The target is a reverse transcriptase from Testudinoidea, possibly a single domain of it.

Target sequence: MVDKKEQIHMGPTQLRPLNGDICHGNRDKRCRKCSYVNETLPHVLCGCKQHSGAWRHRHNAIQNRLVKAIPPSLGKITVDSAIPGTDSRMRPDIVVTDAEKKKVLLVDVTVSFENQSPAFHEARARKESKYALLPEALKAQGYEVQVHALIVGALGSWDPRNEPVVRACGVGRRYARLMRQLMVSDTIRWSRDIYTEHITGHREYHTE

Starting minibinder: DDIDDVVEEMKEVARKYKEKLEKKGSKNAKKVMAIMDELLKFFLEDVKSSENPKEELRAFKLFIGYKFKKYQ

Predicted starting complex, target first:
């Protein structure tokens, strides 16, 4: 609440609070970086496309930790690639294929803003429906297919529905605790850097 | 130095939130305070090398406000 009071005497600078947090007057709430009408933290961290490169890095940090945790015995791991033998141009984040047992595991990683529980549910449902046709093609080739989403909140919240996903990826309980902590830490770091770059115009973290 | 001032203010912000949680007597207070401590630790670790320590303080306040909204 104190942060919102400071807006009363602030001039129009890059260093002022987010415009969507200004409570009084007919002030323009537009994002200082894009055309969106409401410059709020959810917009900056998850909606402002000027940060798409940083979002990709944030997403990849989580994905890389999961990939490293998947035991090789679970199957052949491919990342960000189309699945050969299908007509789909879709590129799931992680595909684990066990050709002997005819099993395929598809996992998408998503960072969503955690302002309410339905946001994670909706994000998970969207990812599962996105790949609805891909299981049909793989099943026609004789595969048993699982589709999962791993959802991490932009402010570091961990969706409890991630636990079955981590288990399906073959990650042991003790290592999963460490992996979760590291994924959350990475996500918070990137989100903080996105906010700071948004306010200052400095790019401290990316190689674009 | 601005960095030292920001470090102390981040700690004070976290302290005030923890004090508010204890006064409400929430059965989840210890868990929430532990999560706050982790967030504080993360921000404190990086603030010493920041070109913009005051903006990191503002980010910390926003992250706490949004993340723990239901406990306010």

All structures and binding effects here are computed, with nothing measured at the bench.

## Variant 1: positions 51, 59 and 70

Carrying glutamate 51 to lysine, alanine 59 to threonine and lysine 70 to leucine, the binder is predicted to attach far more firmly. On its third helix, Lys70 had no stable partner, whereas Leu70 settles against the target's loop residues Phe113, Glu114 and Asn115. Thr59 lies against target Tyr195 as alanine did, and loop position 51 loses a marginal contact with target His202. The leucine's new hydrophobic contact is the likeliest explanation, though the swaps came together. All three carry forward as the incumbent.

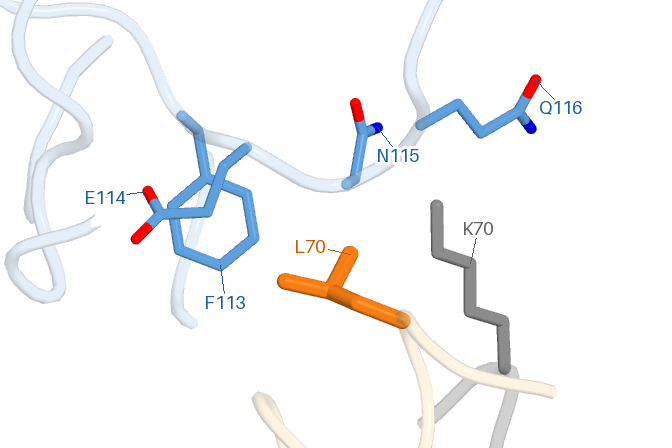
Lysine 70 to leucine near target Phe113, Glu114 and Asn115, with the old binder overlaid on the new pose (old side chain gray, new orange, target residues blue). The close-ups each come from a single predicted structure, whose polar contacts are dashed; the text goes by what most predictions agree on, which may be fewer bonds.

## Variant 2: positions 38, 46 and 66

The variant with glutamate 38 to glutamine, aspartate 46 to threonine and tyrosine 66 to glutamine shows a large loss in predicted affinity. Thr46 cannot make the aspartate's salt bridges to target Arg189 and Arg192. Tyr66 hydrogen-bonded to target Asp21 and nestled against Leu41, Pro42 and Phe113, while glutamine keeps only Leu41. Position 38 stays peripheral. Either loss could be costly, and the incumbent stands.

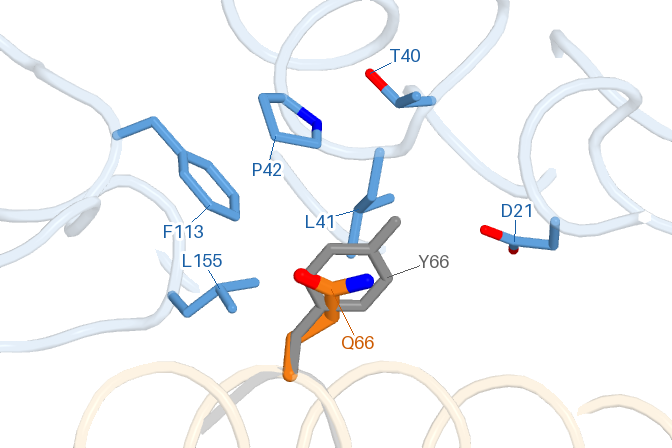
Tyrosine 66 to glutamine among target Asp21, Leu41, Pro42 and Phe113.

## Variant 3: position 62

Benchmarked against the incumbent, leucine 62 to threonine ranks about equally for predicted binding. The shorter side chain lets go of target Leu41 but stays against Tyr195 and adds a hydrogen bond to it, while binder Thr59 picks up target Arg192. The gains and loss plausibly cancel. Leucine is retained.

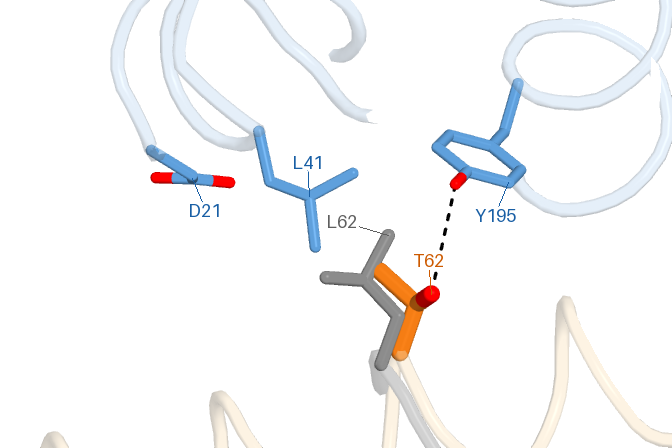
Leucine 62 to threonine beside target Leu41 and Tyr195.

## Variant 4: position 38

When you put glutamate 38 to tyrosine into the binder, predicted affinity falls sharply. Glu38, on the second helix, only grazed target Val184 and Ile188, and the tyrosine rests against Gln181 instead. These contacts don't explain so large a drop. Glutamate stays.

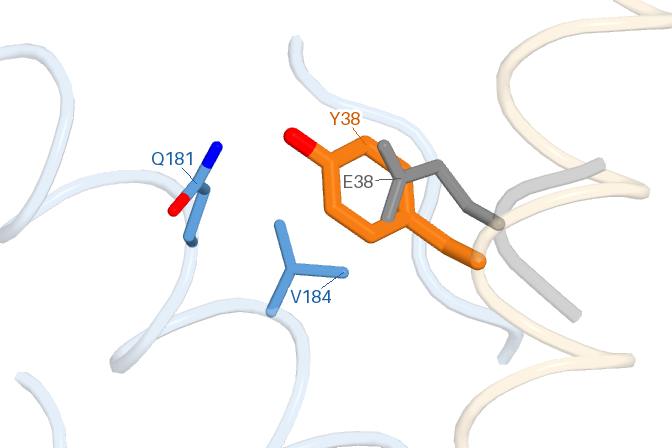
Glutamate 38 to tyrosine near target Gln181 and Val184.

## Variant 5: positions 39, 46 and 59

If leucine 39 to serine, aspartate 46 to tyrosine and threonine 59 to valine are introduced, binding is expected to weaken. Serine gives up the leucine's contact with target Ile188. Tyr46 hydrogen-bonds to target Ser185 and lies along Ile188 and Arg189, but forfeits the salt bridges. Val59 keeps target Tyr195 and adds Arg192. The new contacts apparently fail to repay the lost charge pairing and hydrophobic contact, and none of the swaps is kept.

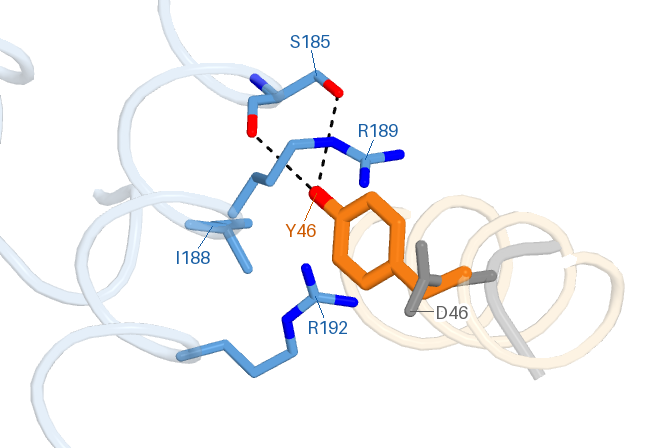
Aspartate 46 to tyrosine near target Ser185, Ile188, Arg189 and Arg192.

## Variant 6: positions 62, 63 and 70

Together, leucine 62 to tryptophan, phenylalanine 63 to valine and leucine 70 to histidine push predicted binding steeply downward. Phe63 filled a site formed by target Leu41, Leu155, Ser191, Arg192 and Tyr195. Valine reaches only Leu155 and Ile188, and the bulky Trp62 takes over much of that site. His70 keeps target Phe113 and finds Leu41, but leaves Glu114 and Asn115. The binder shifts, with its Leu39 and Phe42 coming off target Ile188, so a neighboring ring seems a poor substitute for Phe63. The incumbent remains.

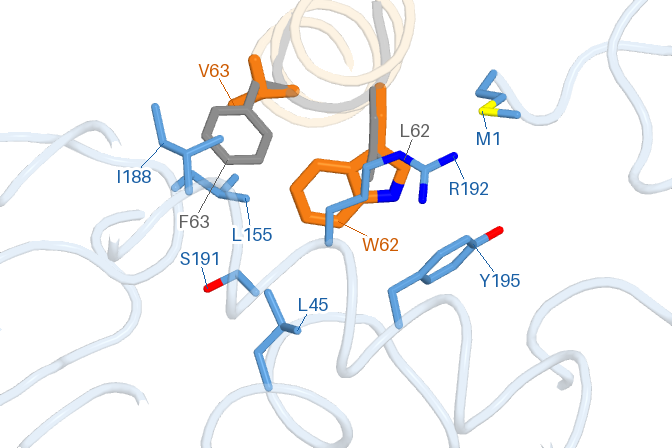
Leucine 62 to tryptophan and phenylalanine 63 to valine near target Leu155, Arg192 and Tyr195, with the old binder overlaid on the new pose.

## Variant 7: position 70

Carrying leucine 70 to asparagine, the binder is predicted to hold on less firmly. Asparagine touches target Asn115 and hydrogen-bonds to the backbone of Glu114, but loses Phe113. The two side chains are similar in size, which suggests that nonpolar contact with that ring is worth more than the hydrogen bond. Leucine stays.

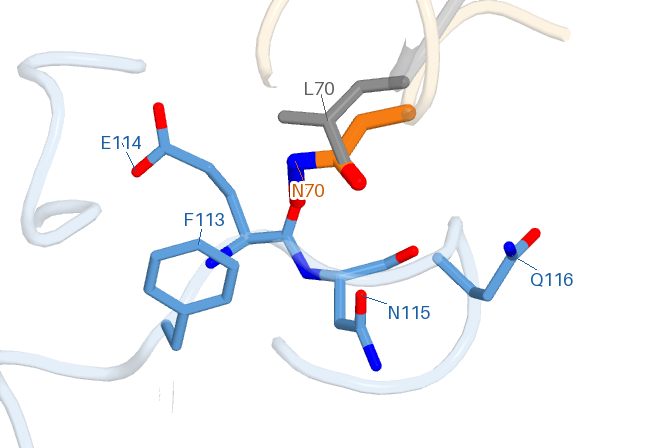
Leucine 70 to asparagine beside target Phe113, Glu114 and Asn115.

## Variant 8: position 66

The tyrosine 66 to histidine variant registers a large loss in computed affinity. Histidine keeps target Leu41 but loses Pro42, Phe113 and the hydrogen bond to Asp21. Although aromatic, it is probably too short and polar to span this site. The swap is dropped.

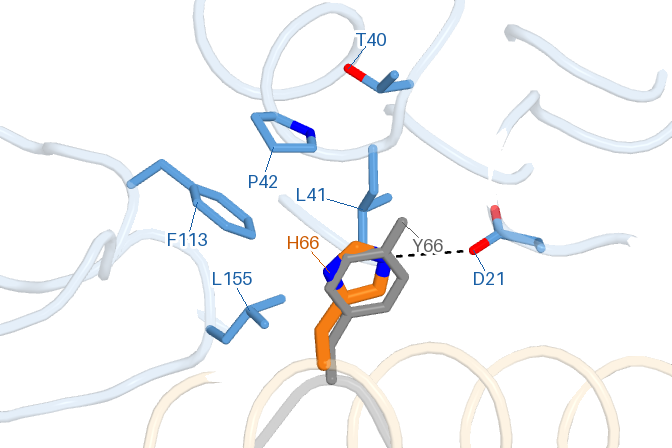
Tyrosine 66 to histidine among target Asp21, Leu41, Pro42 and Phe113.

## Variant 9: position 66

Set against the incumbent, tyrosine 66 to arginine ranks far lower for predicted binding. Arginine forms a salt bridge with target Asp21 and contacts Leu41, Phe113 and Leu155, but Pro42 is lost and the binder moves on the target. Reaching Asp21 is evidently not enough, and the shape of the tyrosine ring probably matters too. The incumbent is unchanged.

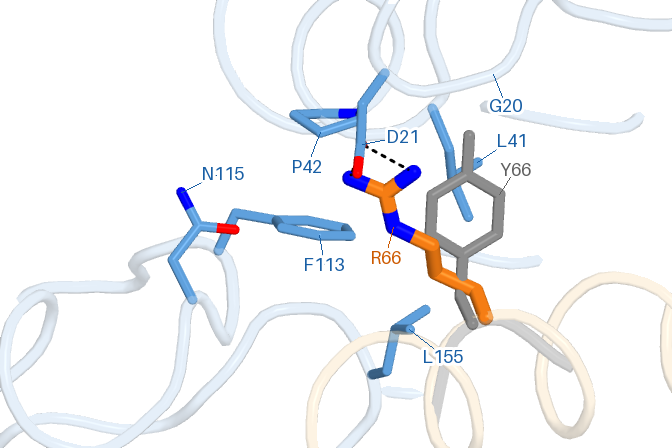
Tyrosine 66 to arginine near target Asp21, Leu41, Phe113 and Leu155.

## Variant 10: position 66

When you swap tyrosine 66 to glutamate, predicted affinity falls. Only the contact with target Leu41 survives, and a carboxylate offers neither a broad ring nor a hydrogen-bond donor for Asp21. The contacts don't say why the penalty is milder than for histidine or arginine. Tyrosine stays.

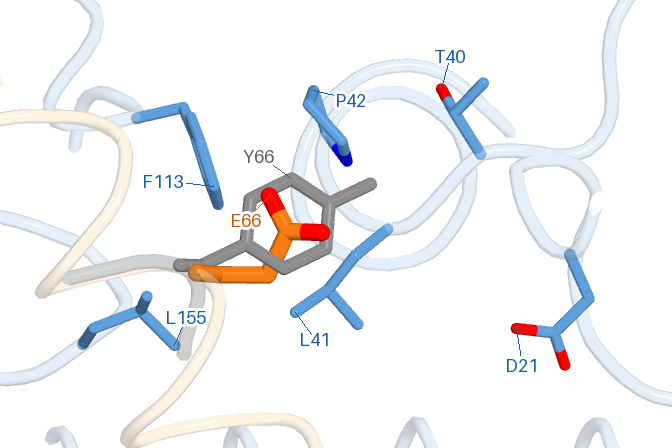
Tyrosine 66 to glutamate among target Asp21, Leu41, Pro42 and Phe113.

## Variant 11: position 42

If phenylalanine 42 to valine is introduced into the second helix, binding is expected to improve. Valine keeps the ring's contacts with target Ile188 and Arg189 and adds Ser185. Nearby, binder Glu45 gains a salt bridge to Arg189 and Asp46 settles against Arg192, though Lys67 loses a hydrogen bond to the backbone of target Leu155. A compact nonpolar side chain may let the two helices fit together better. This variant becomes the incumbent.

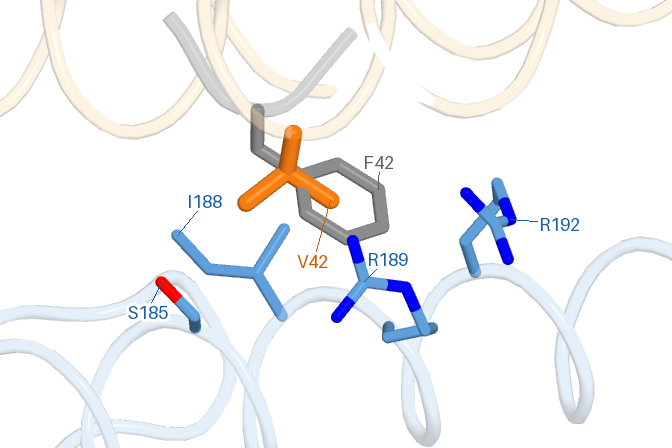
Phenylalanine 42 to valine beside target Ser185, Ile188 and Arg189.

## Variant 12: positions 56, 63 and 67

Combining glutamate 56 to tyrosine, phenylalanine 63 to lysine and lysine 67 to valine drives predicted binding far downward. The binder can no longer be placed reliably, so only the old contacts can guide us. Glu56 was marginal, but Phe63 occupied a largely hydrophobic site ill suited to a charge. Lys67 made a salt bridge to target Glu114 and a hydrogen bond to Ser157, neither possible for valine's side chain. Either change could be responsible, and all three are discarded.

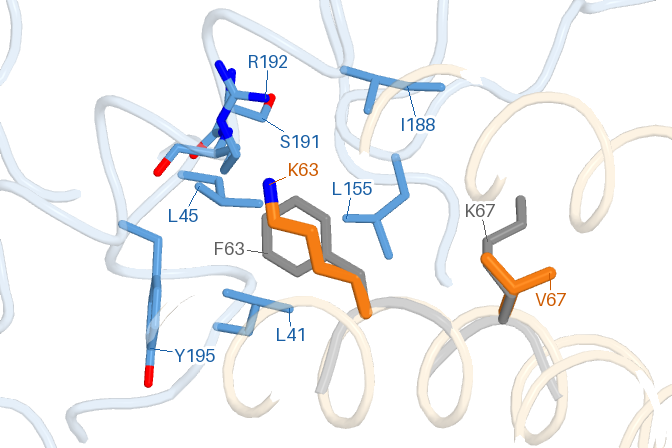
Phenylalanine 63 to lysine and lysine 67 to valine near target Leu41, Leu155 and Tyr195, with the variant overlaid on the earlier design's pose.

## Variant 13: position 39

With leucine 39 to tyrosine, the binder is predicted to attach less firmly. Tyrosine keeps target Ile188 and extends to Leu155, hydrogen-bonding to its backbone, while binder Glu38 trades target Val184 for a hydrogen bond to Ser185. The added contacts don't explain the decline, though the ring may be too bulky here. Leucine is kept.

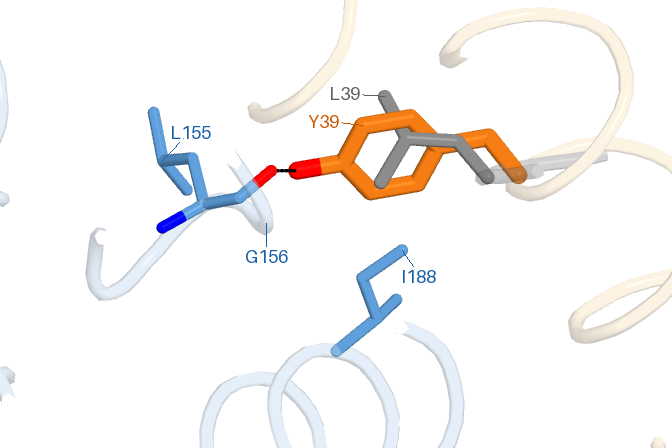
Leucine 39 to tyrosine near target Leu155, Gly156 and Ile188.

## Variant 14: positions 43, 62 and 63

The variant with phenylalanine 43 to methionine, leucine 62 to arginine and phenylalanine 63 to tyrosine shows a large drop in modelled affinity. Met43 touches target Ile188 where the ring lay against Arg192, and Arg62 keeps the leucine's partners. Tyr63 hydrogen-bonds to the backbone of target Ile188 and Arg192 but loses Leu41 and Tyr195. The pose shifts, and binder Glu45 parts from target Arg189. The rearrangement probably costs more than the new bonds return, and the incumbent holds.

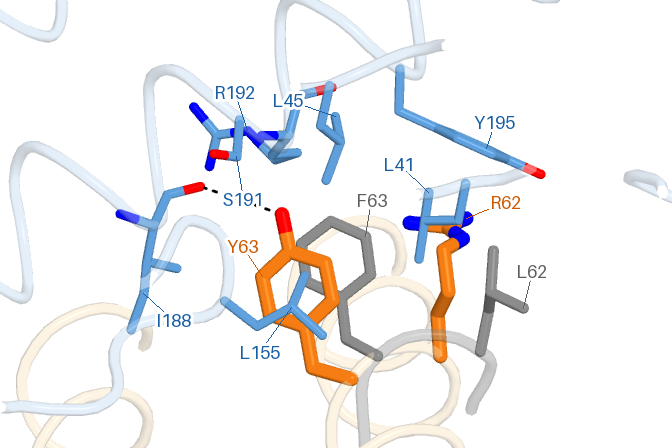
Phenylalanine 63 to tyrosine and leucine 62 to arginine near target Leu41, Leu155, Ile188, Arg192 and Tyr195.

## Variant 15: position 63

Compared with the incumbent, phenylalanine 63 to tyrosine alone ranks far lower for predicted binding. No trustworthy pose emerges, although the only addition is a hydroxyl. The site between target Leu41, Leu155 and Tyr195 presumably has little tolerance for extra length or polarity. This swap could by itself account for the previous result, and phenylalanine stays.

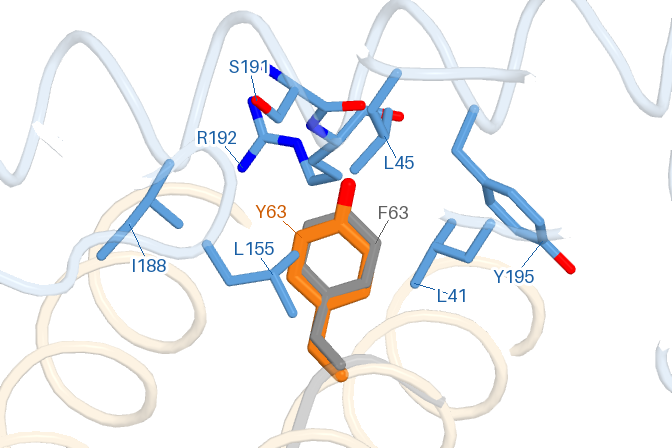
Phenylalanine 63 to tyrosine among target Leu41, Leu155, Ser191, Arg192 and Tyr195.

## Variant 16: position 42

When you put valine 42 to glutamate into the binder, predicted affinity falls steeply. Glutamate keeps the valine's partners and adds hydrogen bonds with target Ser185 and Arg192, but binder Glu45 and Asp46 both lose their salt bridges to target Arg189. Another acid, longer than valine and close to hydrophobic Ile188, may upset the existing charge pairs. Valine is retained.

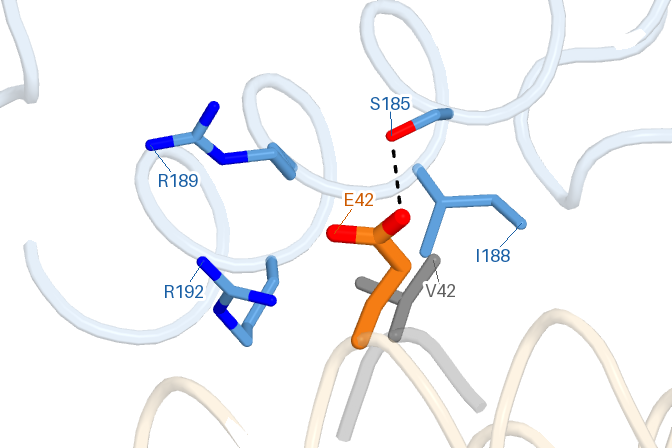
Valine 42 to glutamate beside target Ser185, Ile188, Arg189 and Arg192.

## Variant 17: position 56

If glutamate 56 to glutamine is introduced, binding is expected to stay about the same. Glutamate only brushed target Arg192, and glutamine brushes Arg192 and Thr196. The charge seems to matter little at this edge of the interface, and the incumbent keeps its glutamate.

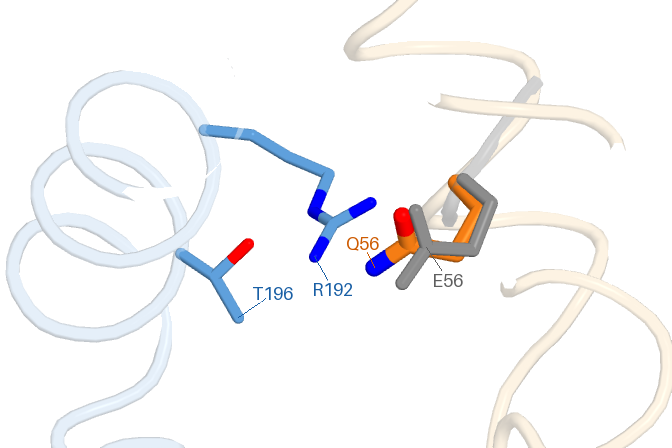
Glutamate 56 to glutamine near target Arg192 and Thr196.

## Variant 18: position 35

Basically, isoleucine 35 to threonine pushes predicted binding upward. On the second helix, isoleucine skimmed target Leu155, Gly156 and Ser157, and threonine skims just the latter two. Binder Lys67 regains its hydrogen bond to the Leu155 backbone, and the backbone of Leu70 gains one to target Gln116. The benefit may be indirect, with the smaller side chain letting the third helix seat better. The swap is carried forward.

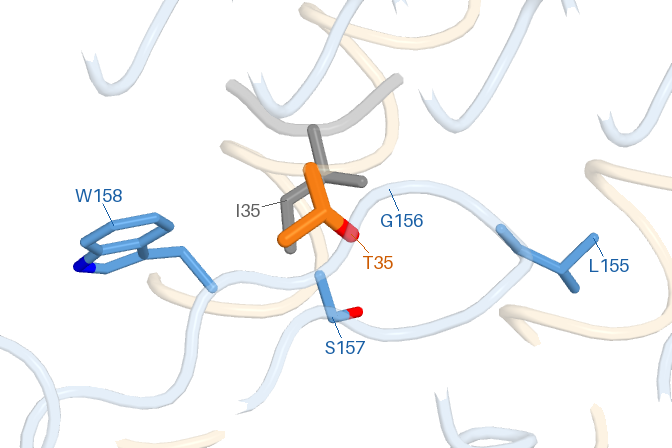
Isoleucine 35 to threonine near target Leu155, Gly156 and Ser157.

## What the target wants

Variant 18 is the best design, with a confidently modelled interface and predicted binding far stronger than at the start. It carries Thr35, Val42, Lys51, Thr59 and Leu70.

Final sequence: DDIDDVVEEMKEVARKYKEKLEKKGSKNAKKVMATMDELLKVFLEDVKSSKNPKEELRTFKLFIGYKFKLYQ

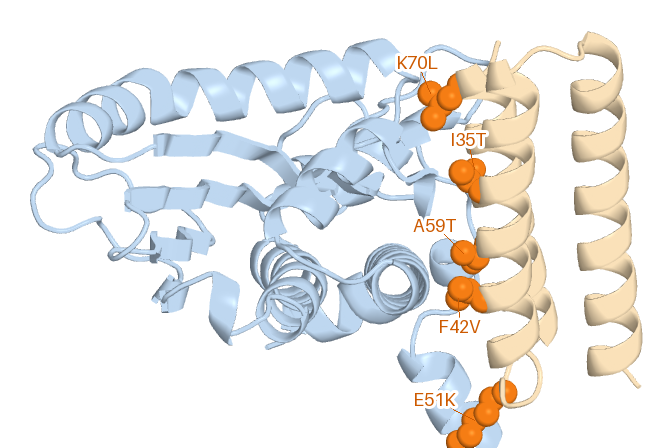
The final complex, with the target pale blue, the binder pale orange and side chains that differ from the start as orange spheres.

On the binder's third helix, the predictions favor phenylalanine at 63, between target Leu41, Leu155 and Tyr195, and tyrosine at 66, whose ring meets target Leu41, Pro42 and Phe113 while it hydrogen-bonds to Asp21. They also favor leucine at 70 against target Phe113. Lys67 supplies polar links to target Glu114 and Ser157, though it was never changed alone. Position 62 tolerates threonine, and 56 tolerates glutamine.

On the second helix, they favor modest side chains: threonine at 35, and leucine at 39 and valine at 42 against target Ile188. Phe43 lies against target Ile188 and Arg192, while Glu45 pairs with Arg189 and Asp46 with both arginines, although none of these three was tested singly.

The predictions argue against replacing Phe63 or Tyr66, even with close relatives, and against tyrosine at 38 or 39, glutamate at 42 and asparagine at 70. A new hydrogen bond or salt bridge is no guarantee of a predicted gain, especially when it displaces a well-fitted nonpolar contact or an existing charge pair.